Client: The site on this target includes an arginine that sits in a strand between a valine and a glutamate. What might a binder offer it?

Consultant: Arginine can pair with acids, donate hydrogen bonds and pack against nonpolar side chains, so there are several options. Which protein is it in?

Client: The target is YALI0C03201p from Yarrowia: MSAALREIRFHLCQNGSSSAPLRQFVKNQIGAFQKANPSTKVLVREANGVKPIVFARFDHGHESKIGLDVSSEKEVAERVKSLIEAK

The starting binder is a nanobody: EVQLLESGGGLVQPGGSLRLSCAASGRTFSIDDMAWFRQAPGKERELVSEIDDYGSTFYADSVKGRFTISRDNSKNTLYLQMNSLKPEDTAVYYCNAFVFENNMYPDYWGQGTLVTVSS

In silico complex, binder last:
Amino acid sequence: MSAALREIRFHLCQNGSSSAPLRQFVKNQIGAFQKANPSTKVLVREANGVKPIVFARFDHGHESKIGLDVSSEKEVAERVKSLIEAK
Amino acid sequence: EVQLLESGGGLVQPGGSLRLSCAASGRTFSIDDMAWFRQAPGKERELVSEIDDYGSTFYADSVKGRFTISRDNSKNTLYLQMNSLKPEDTAVYYCNAFVFENNMYPDYWGQGTLVTVSS
């Protein structure tokens, strides 16, 4: 009955500097995230010119998003955690 | 495995409309979020629009208000209604879908359909 995280979706540009911390997060941490959350859809969409952003969808269709144009992989991880733990 | 086949492209005058379709076949129950991309001559492929399995949509700023993405999950078909077409919309349009595979969501691409907007 908890508000389970159903989907987490990332947009990132494969070449843009604003997406570089997110690219590192995906490279280094997303596999472990998926293993820890086996029933969550984890989608990574690489597209030219997109701003780095993450969308989270929970039970009952609730969706939130947060920008990931931050200076480090650590800050990306903190914002992702903040998004999925929002109360 | 999933195959994606686009159709509906063609030559149209500025201000005109086209409706693109993308028929999915194969392991279609594994298909998740779908999208339209386009690639104009001499440019990199860009995201046009995206729709998730819940119906939530995304549009690039350049097409917002003119294009409408939709999907019919019973027919495993993705659509793009393109209105108020401009010469800048000339491109090969590609269907893309995330497919659940090995507890991950890799994507698949169609072969593309050409849209030409010229006066």
């Amino acid at each position: 009955m908890s508000a389970a995280l159903r989907e987490i979706r990332f947009h990132l540009c494969q070449n843009g500097s604003s997406s570089a911390p997110l690219r590192q997060f995906v490279k280094n941490q997303i596999g472990a995230f998926q293993k820890a959350n086996p029933s969550t859809k984890v989608l990574v969409r690489e597209a030219n010119g997109v701003k780095p952003i993450v969308f989270a969808r929970f039970d009952h269709g609730h969706e939130s998003k947060i920008g990931l144009d931050v200076s480090s992989e650590k800050e990306v991880a903190e914002r992702v955690k903040s998004l999925i733990e929002a109360k | 495995e999933v195959q994606l086949l686009e159709s509906g492209g063609g030559l149209v005058q500025p201000g005109g409309s086209l409706r693109l379709s993308c028929a999915a076949s194969g392991r279609t129950f594994s298909i998740d979020d779908m999208a339209w991309f386009r690639q104009a001559p001499g440019k990199e492929r860009e995201l046009v629009s995206e729709i998730d399995d819940y119906g939530s949509t995304f549009y690039a700023d350049s097409v917002k208000g003119r294009f409408t993405i939709s999907r019919d999950n019973s027919k495993n078909t993705l659509y793009l209604q393109m209105n108020s077409l401009k010469p800048e919309d000339t491109a090969v349009y590609y269907c893309n879908a995330f497919v659940f595979e090995n507890n991950m969501y890799p994507d698949y691409w169609g072969q593309g359909t050409l849209v030409t907007v010229s006066s």

Consultant: That arginine is target R45, numbering each chain sequentially, with no antibody scheme. Every structure here is a computed model, and every binding outcome is a prediction drawn from those models.

Client: Trial 1 is F58L, in the binder's CDR2. What does F58 touch?

Consultant: Nothing I can assign, because the starting design has no reliable placement on the target. The substitution is expected to hurt. The leucine version is also unplaced, so the start remains the working design.

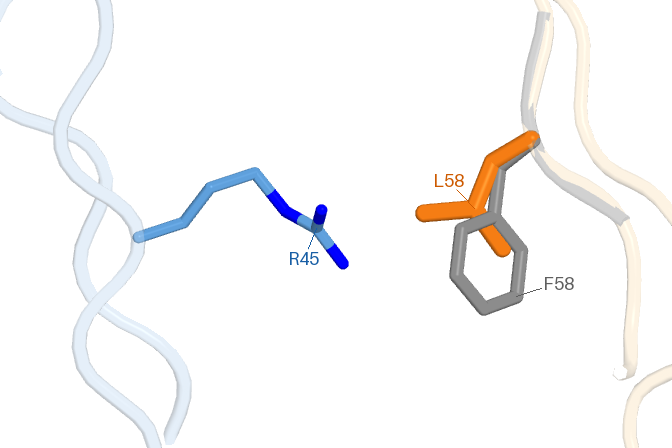
F58L near target R45, with the old binder laid onto the new pose; the old side chain is gray, the new one orange and target residues blue. Dashes in these pictures mark polar contacts in a single prediction; some don't hold up in repeat predictions, and the text doesn't count them.

Client: Trial 2 turns to CDR3 with F98W. What does a larger ring do?

Consultant: F98 has no known partner yet, and enlarging it is expected to hurt. The docking stays uncertain, leaving no contacts to explain why.

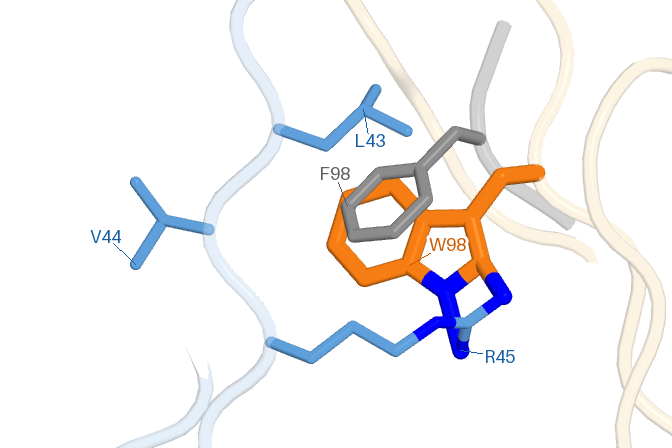
F98W with target L43, V44 and R45.

Client: And F98I/N102D, both in CDR3, for trial 3?

Consultant: Neither original residue has a dependable contact. Together the substitutions are expected to hurt, with the binder still unsettled and their effects inseparable.

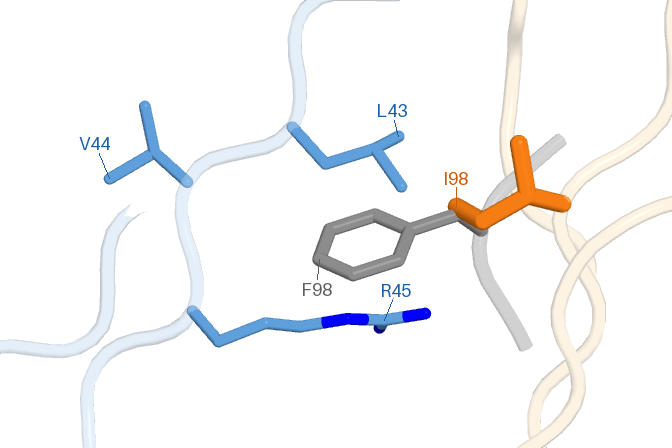
F98I with target L43, V44 and R45.

Client: Trial 4 is F98Y.

Consultant: Adding a hydroxyl to that same unplaced ring is expected to hurt as well. No convincing complex emerges.

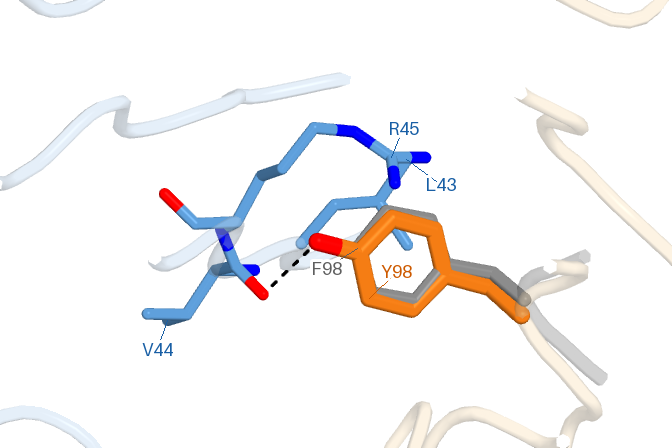
F98Y with target L43, V44 and R45.

Client: What about F98I alone, in trial 5?

Consultant: This exchanges the ring, still without a defined partner, for a smaller branched side chain. It is expected to hurt, and the placement remains unresolved. We keep the starting design.

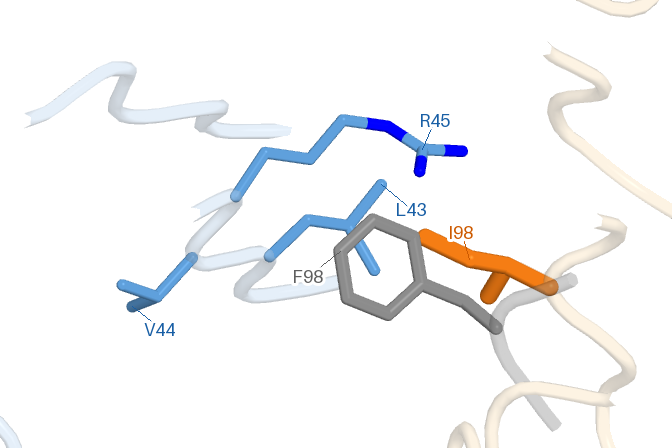
F98I on its own, with target L43, V44 and R45.

Client: Trial 6 combines D52T in CDR2 with Y105R in CDR3.

Consultant: Neither D52 nor Y105 has an identifiable contact. The pair is expected to help greatly and becomes the working design. The nanobody now has a credible pose, in which T52 grazes target R9 and R105 grazes target L43. Such light contacts do not explain so large a gain, and I cannot credit either substitution separately.

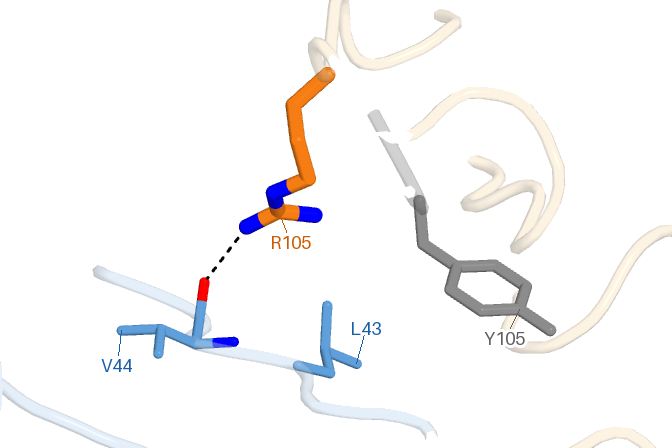
Y105R with target L43 and V44, the old binder laid onto the new pose.

Client: How does S56H/R105W fare in trial 7?

Consultant: Binder S56, in CDR2, hydrogen-bonds to target E63, while R105 has that light touch on target L43. Replacing both is expected to hurt badly. The pose dissolves, perhaps through crowding near target E63, loss of the arginine, or both.

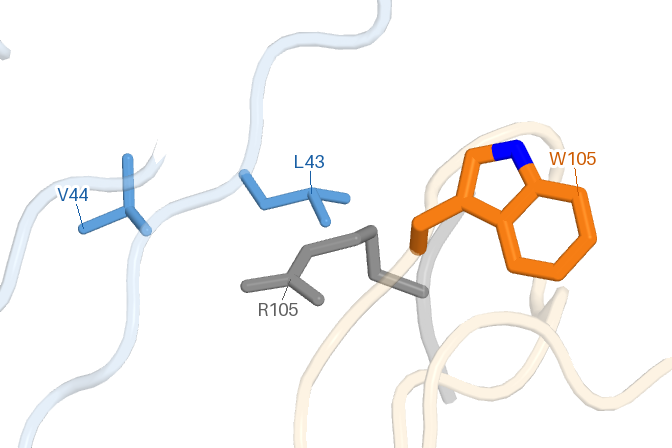
R105W with target L43 and V44.

Client: Trial 8 is F58L/N96D. What are those residues doing in the working design?

Consultant: F58 rests against target H11, and N96, at the base of CDR3, hydrogen-bonds to target R45. The change is expected to hurt a great deal. D96 forms a salt bridge with target R45, but L58 only brushes target F55. Binder E44 also loses target N48, and binder Y54 loses target G61. The binder seems to shift, and an attractive new charge pair apparently cannot compensate.

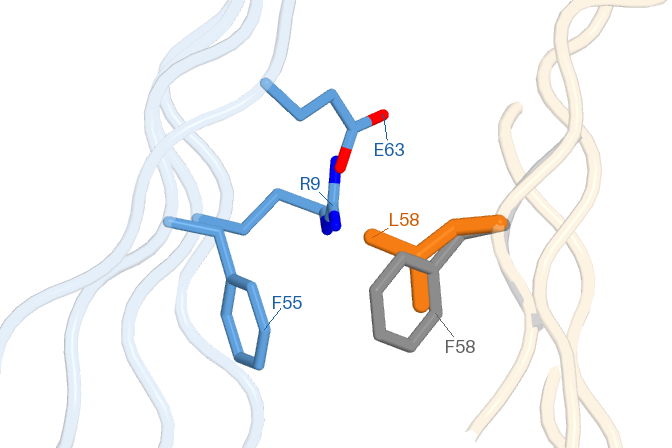
F58L with target R9, F55 and E63, the old binder laid onto the new pose.

Client: And Y54G/M104D in trial 9?

Consultant: Y54, in CDR2, lies against target R57, H60 and G61, and hydrogen-bonds to the backbone of that glycine. M104, in CDR3, has no persistent contact. This combination is expected to hurt. Neither new residue holds on to the target, and the salt bridge from binder D61 to target K51 disappears. Losing the ring's packing is a plausible cause, though M104D may contribute.

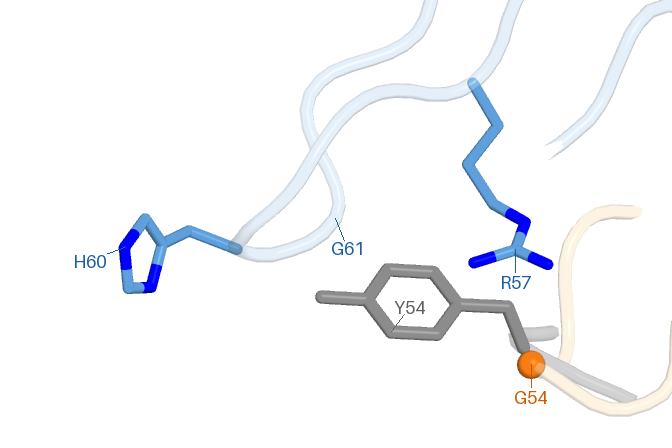
Y54G with target R57, H60 and G61.

Client: Trial 10 is Y54R/R105Y.

Consultant: This replaces the same well-packed tyrosine and the arginine beside target L43. It is expected to hurt severely, and no trustworthy pose survives. R54 would bring positive charge toward target R57, while Y105 undoes half of trial 6. Either could be responsible.

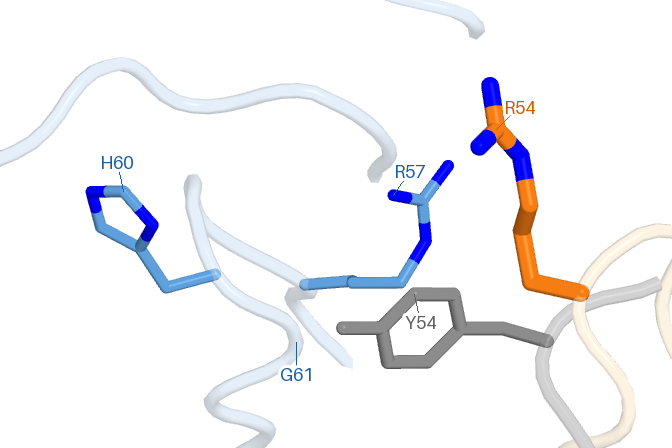
Y54R with target R57, H60 and G61.

Client: What happens with Y54F/D107K in trial 11?

Consultant: Y54 has the packing and backbone hydrogen bond just described, and D107, in CDR3, makes no lasting contact. These substitutions are expected to help, so both enter the working design. F54 keeps the packing on target R57 and G61, K107 just reaches target V44, and binder T52 settles against target R9. The hydrogen bond, the contact with target H60 and the bridge from binder D61 to target K51 all go, so they appear dispensable. The ring seems to matter more than its hydroxyl, although the gain could come from either substitution.

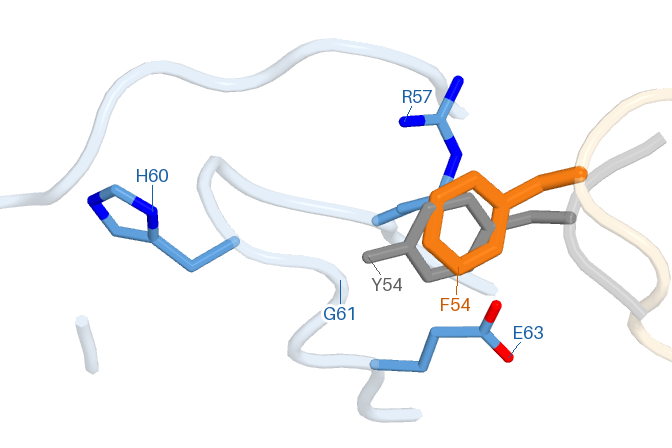
Y54F with target R57, H60, G61 and E63.

Client: Trial 12 tries S56W alone.

Consultant: The serine supplies a hydrogen bond to target E63. Tryptophan there is expected to hurt, even though it also hydrogen-bonds to that glutamate and adds packing against it. The contacts do not account for this. Possibly a bulky ring costs the acid some of its surrounding water.

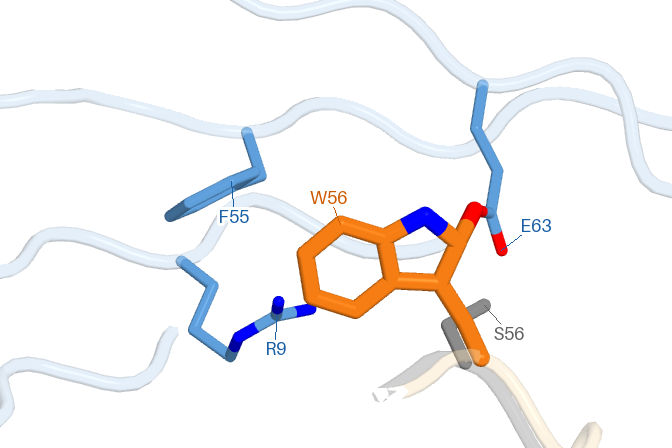
S56W with target R9, F55 and E63.

Client: And trial 13, F58D/N96Q?

Consultant: F58 still leans on target H11, and N96 still bonds to target R45. Changing the two is expected to hurt substantially. Q96 preserves the hydrogen bond, but D58 hardly reaches the histidine. Binder E50 gains packing on target H11, and binder D53 gains a salt bridge to target R57, evidently without making up the difference. As in trial 8, I suspect the missing ring, but position 96 changes both times.

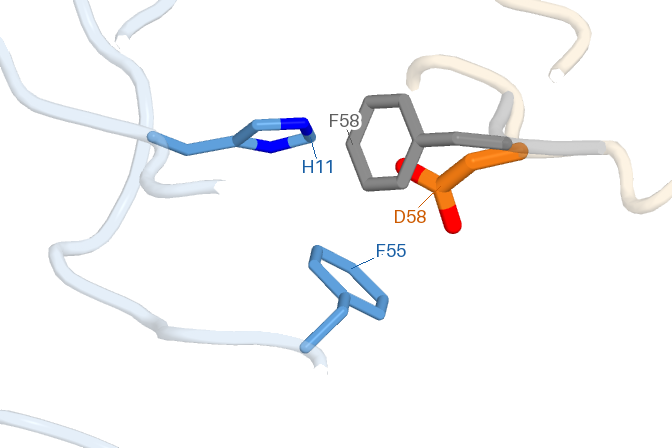
F58D with target H11 and F55.

Client: Trial 14 makes F98I in the current working design.

Consultant: Here F98 packs against target L43 and R45. The substitution is expected to help greatly, and it is carried forward. I98 keeps only the contact with target R45, and its neighbours rearrange. Binder D33, in CDR1, leaves target L43 and an unfavourable spot near the acidic target E7, forming a salt bridge with target R45. Binder K107 gains a hydrogen bond to the backbone of target V44, while binder L47 lets go of target R45. The smaller side chain probably makes room for these better pairings.

The same substitution is expected to hurt in trial 5, so its benefit seems to depend on the intervening changes, which supply a settled pose.

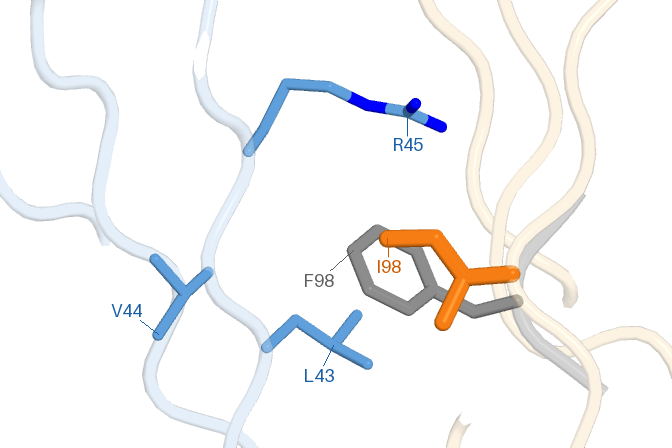
F98I in the working design, with target L43, V44 and R45.

Client: Trial 15 is S56H/I98F.

Consultant: S56 bonds to target E63, and I98 sits against target R45. The pair is expected to hurt heavily. H56 packs on target R57, G61 and E63, trading the bond to the glutamate for one to the glycine's backbone. F98 regains target L43, and the rearrangement of trial 14 reverses: binder D33 returns near target E7 without its salt bridge, and binder K107 loses its hydrogen bond. That reversal probably explains much of the drop, leaving the histidine's share unclear.

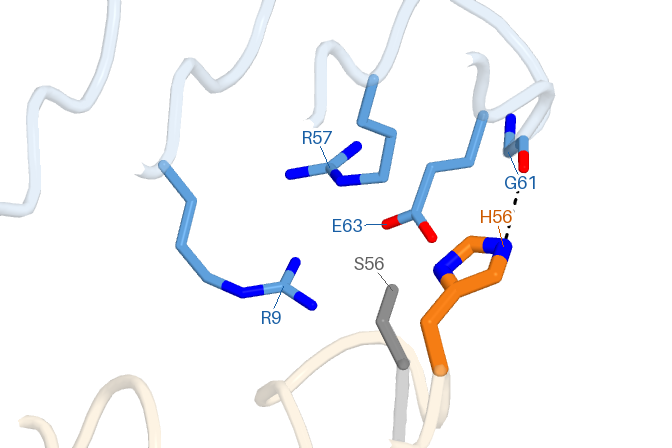
S56H with target R9, R57, G61 and E63.

Client: What about A35V/R105I in trial 16?

Consultant: Binder A35, at the end of CDR1, skims target R45. R105 now lies loosely along target Q34, in a helix, and K41, V42 and L43, in a strand. These substitutions are expected to hurt sharply, and the binder has no dependable placement. Valine may crowd target R45, or the arginine at 105 may matter more than its contacts suggest. Every replacement of R105 loses the pose, but always alongside another substitution.

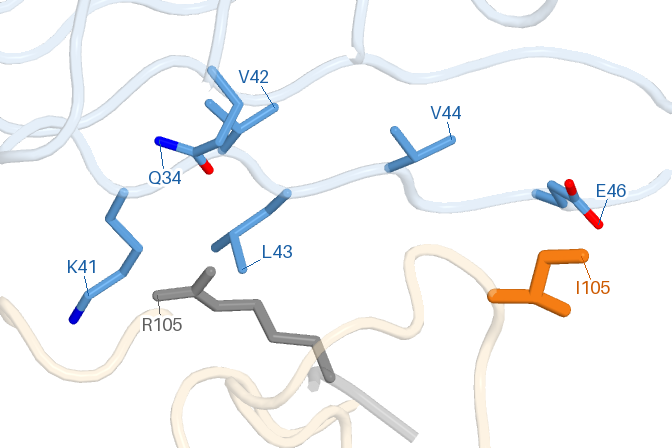
R105I with target Q34, K41, V42, L43, V44 and E46, the variant laid onto the earlier design's pose.

Client: Which design is best overall?

Consultant: The one from trial 14, carrying D52T/Y54F/F98I/Y105R/D107K. It has a confidently modelled interface and is predicted to bind far better than the start.

Its sequence is: EVQLLESGGGLVQPGGSLRLSCAASGRTFSIDDMAWFRQAPGKERELVSEITDFGSTFYADSVKGRFTISRDNSKNTLYLQMNSLKPEDTAVYYCNAIVFENNMRPKYWGQGTLVTVSS

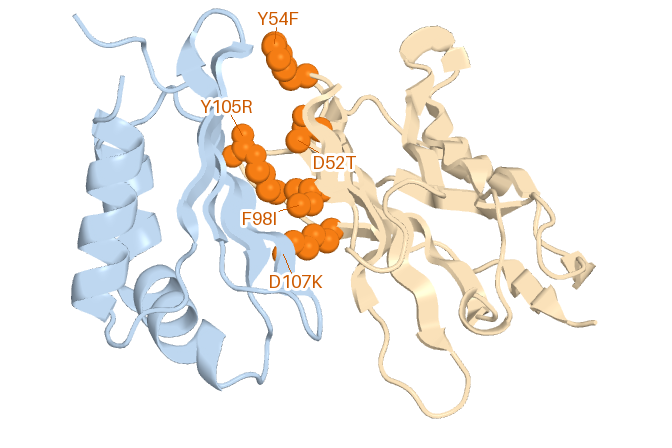
The final complex, with the target pale blue, the binder pale orange and side chains that differ from the start as orange spheres.

Client: So what does this target want from a binder?

Consultant: The predictions favor acids facing its basic strand residues. Target R45 is central, with salt bridges from binder D33 and E50, a hydrogen bond from N96, and packing from F37 and a compact, nonpolar I98. Binder E50 also pairs with target R9, and binder D32 and D53 with target K41.

Around these, the favored design places aromatic rings at binder 54, against target R57 and G61, and at 58, against target H11. A small serine at 56 bonds to target E63, T52 packs on target R9, and K107 bonds to the backbone of target V44. Binder framework residues E44 and L47 cover the target's A47, N48 and V50. R105 is worth keeping, though its role is unexplained.

The predictions argue against bulk at binder 56, a ring at 98 in this pose and, less certainly, removing the rings at 54 or 58. Acids near target E7 also deserve caution, though binder D53 remains close to it. Above all, an added contact or salt bridge does not by itself mean better predicted binding, because the rest of the interface can shift in response.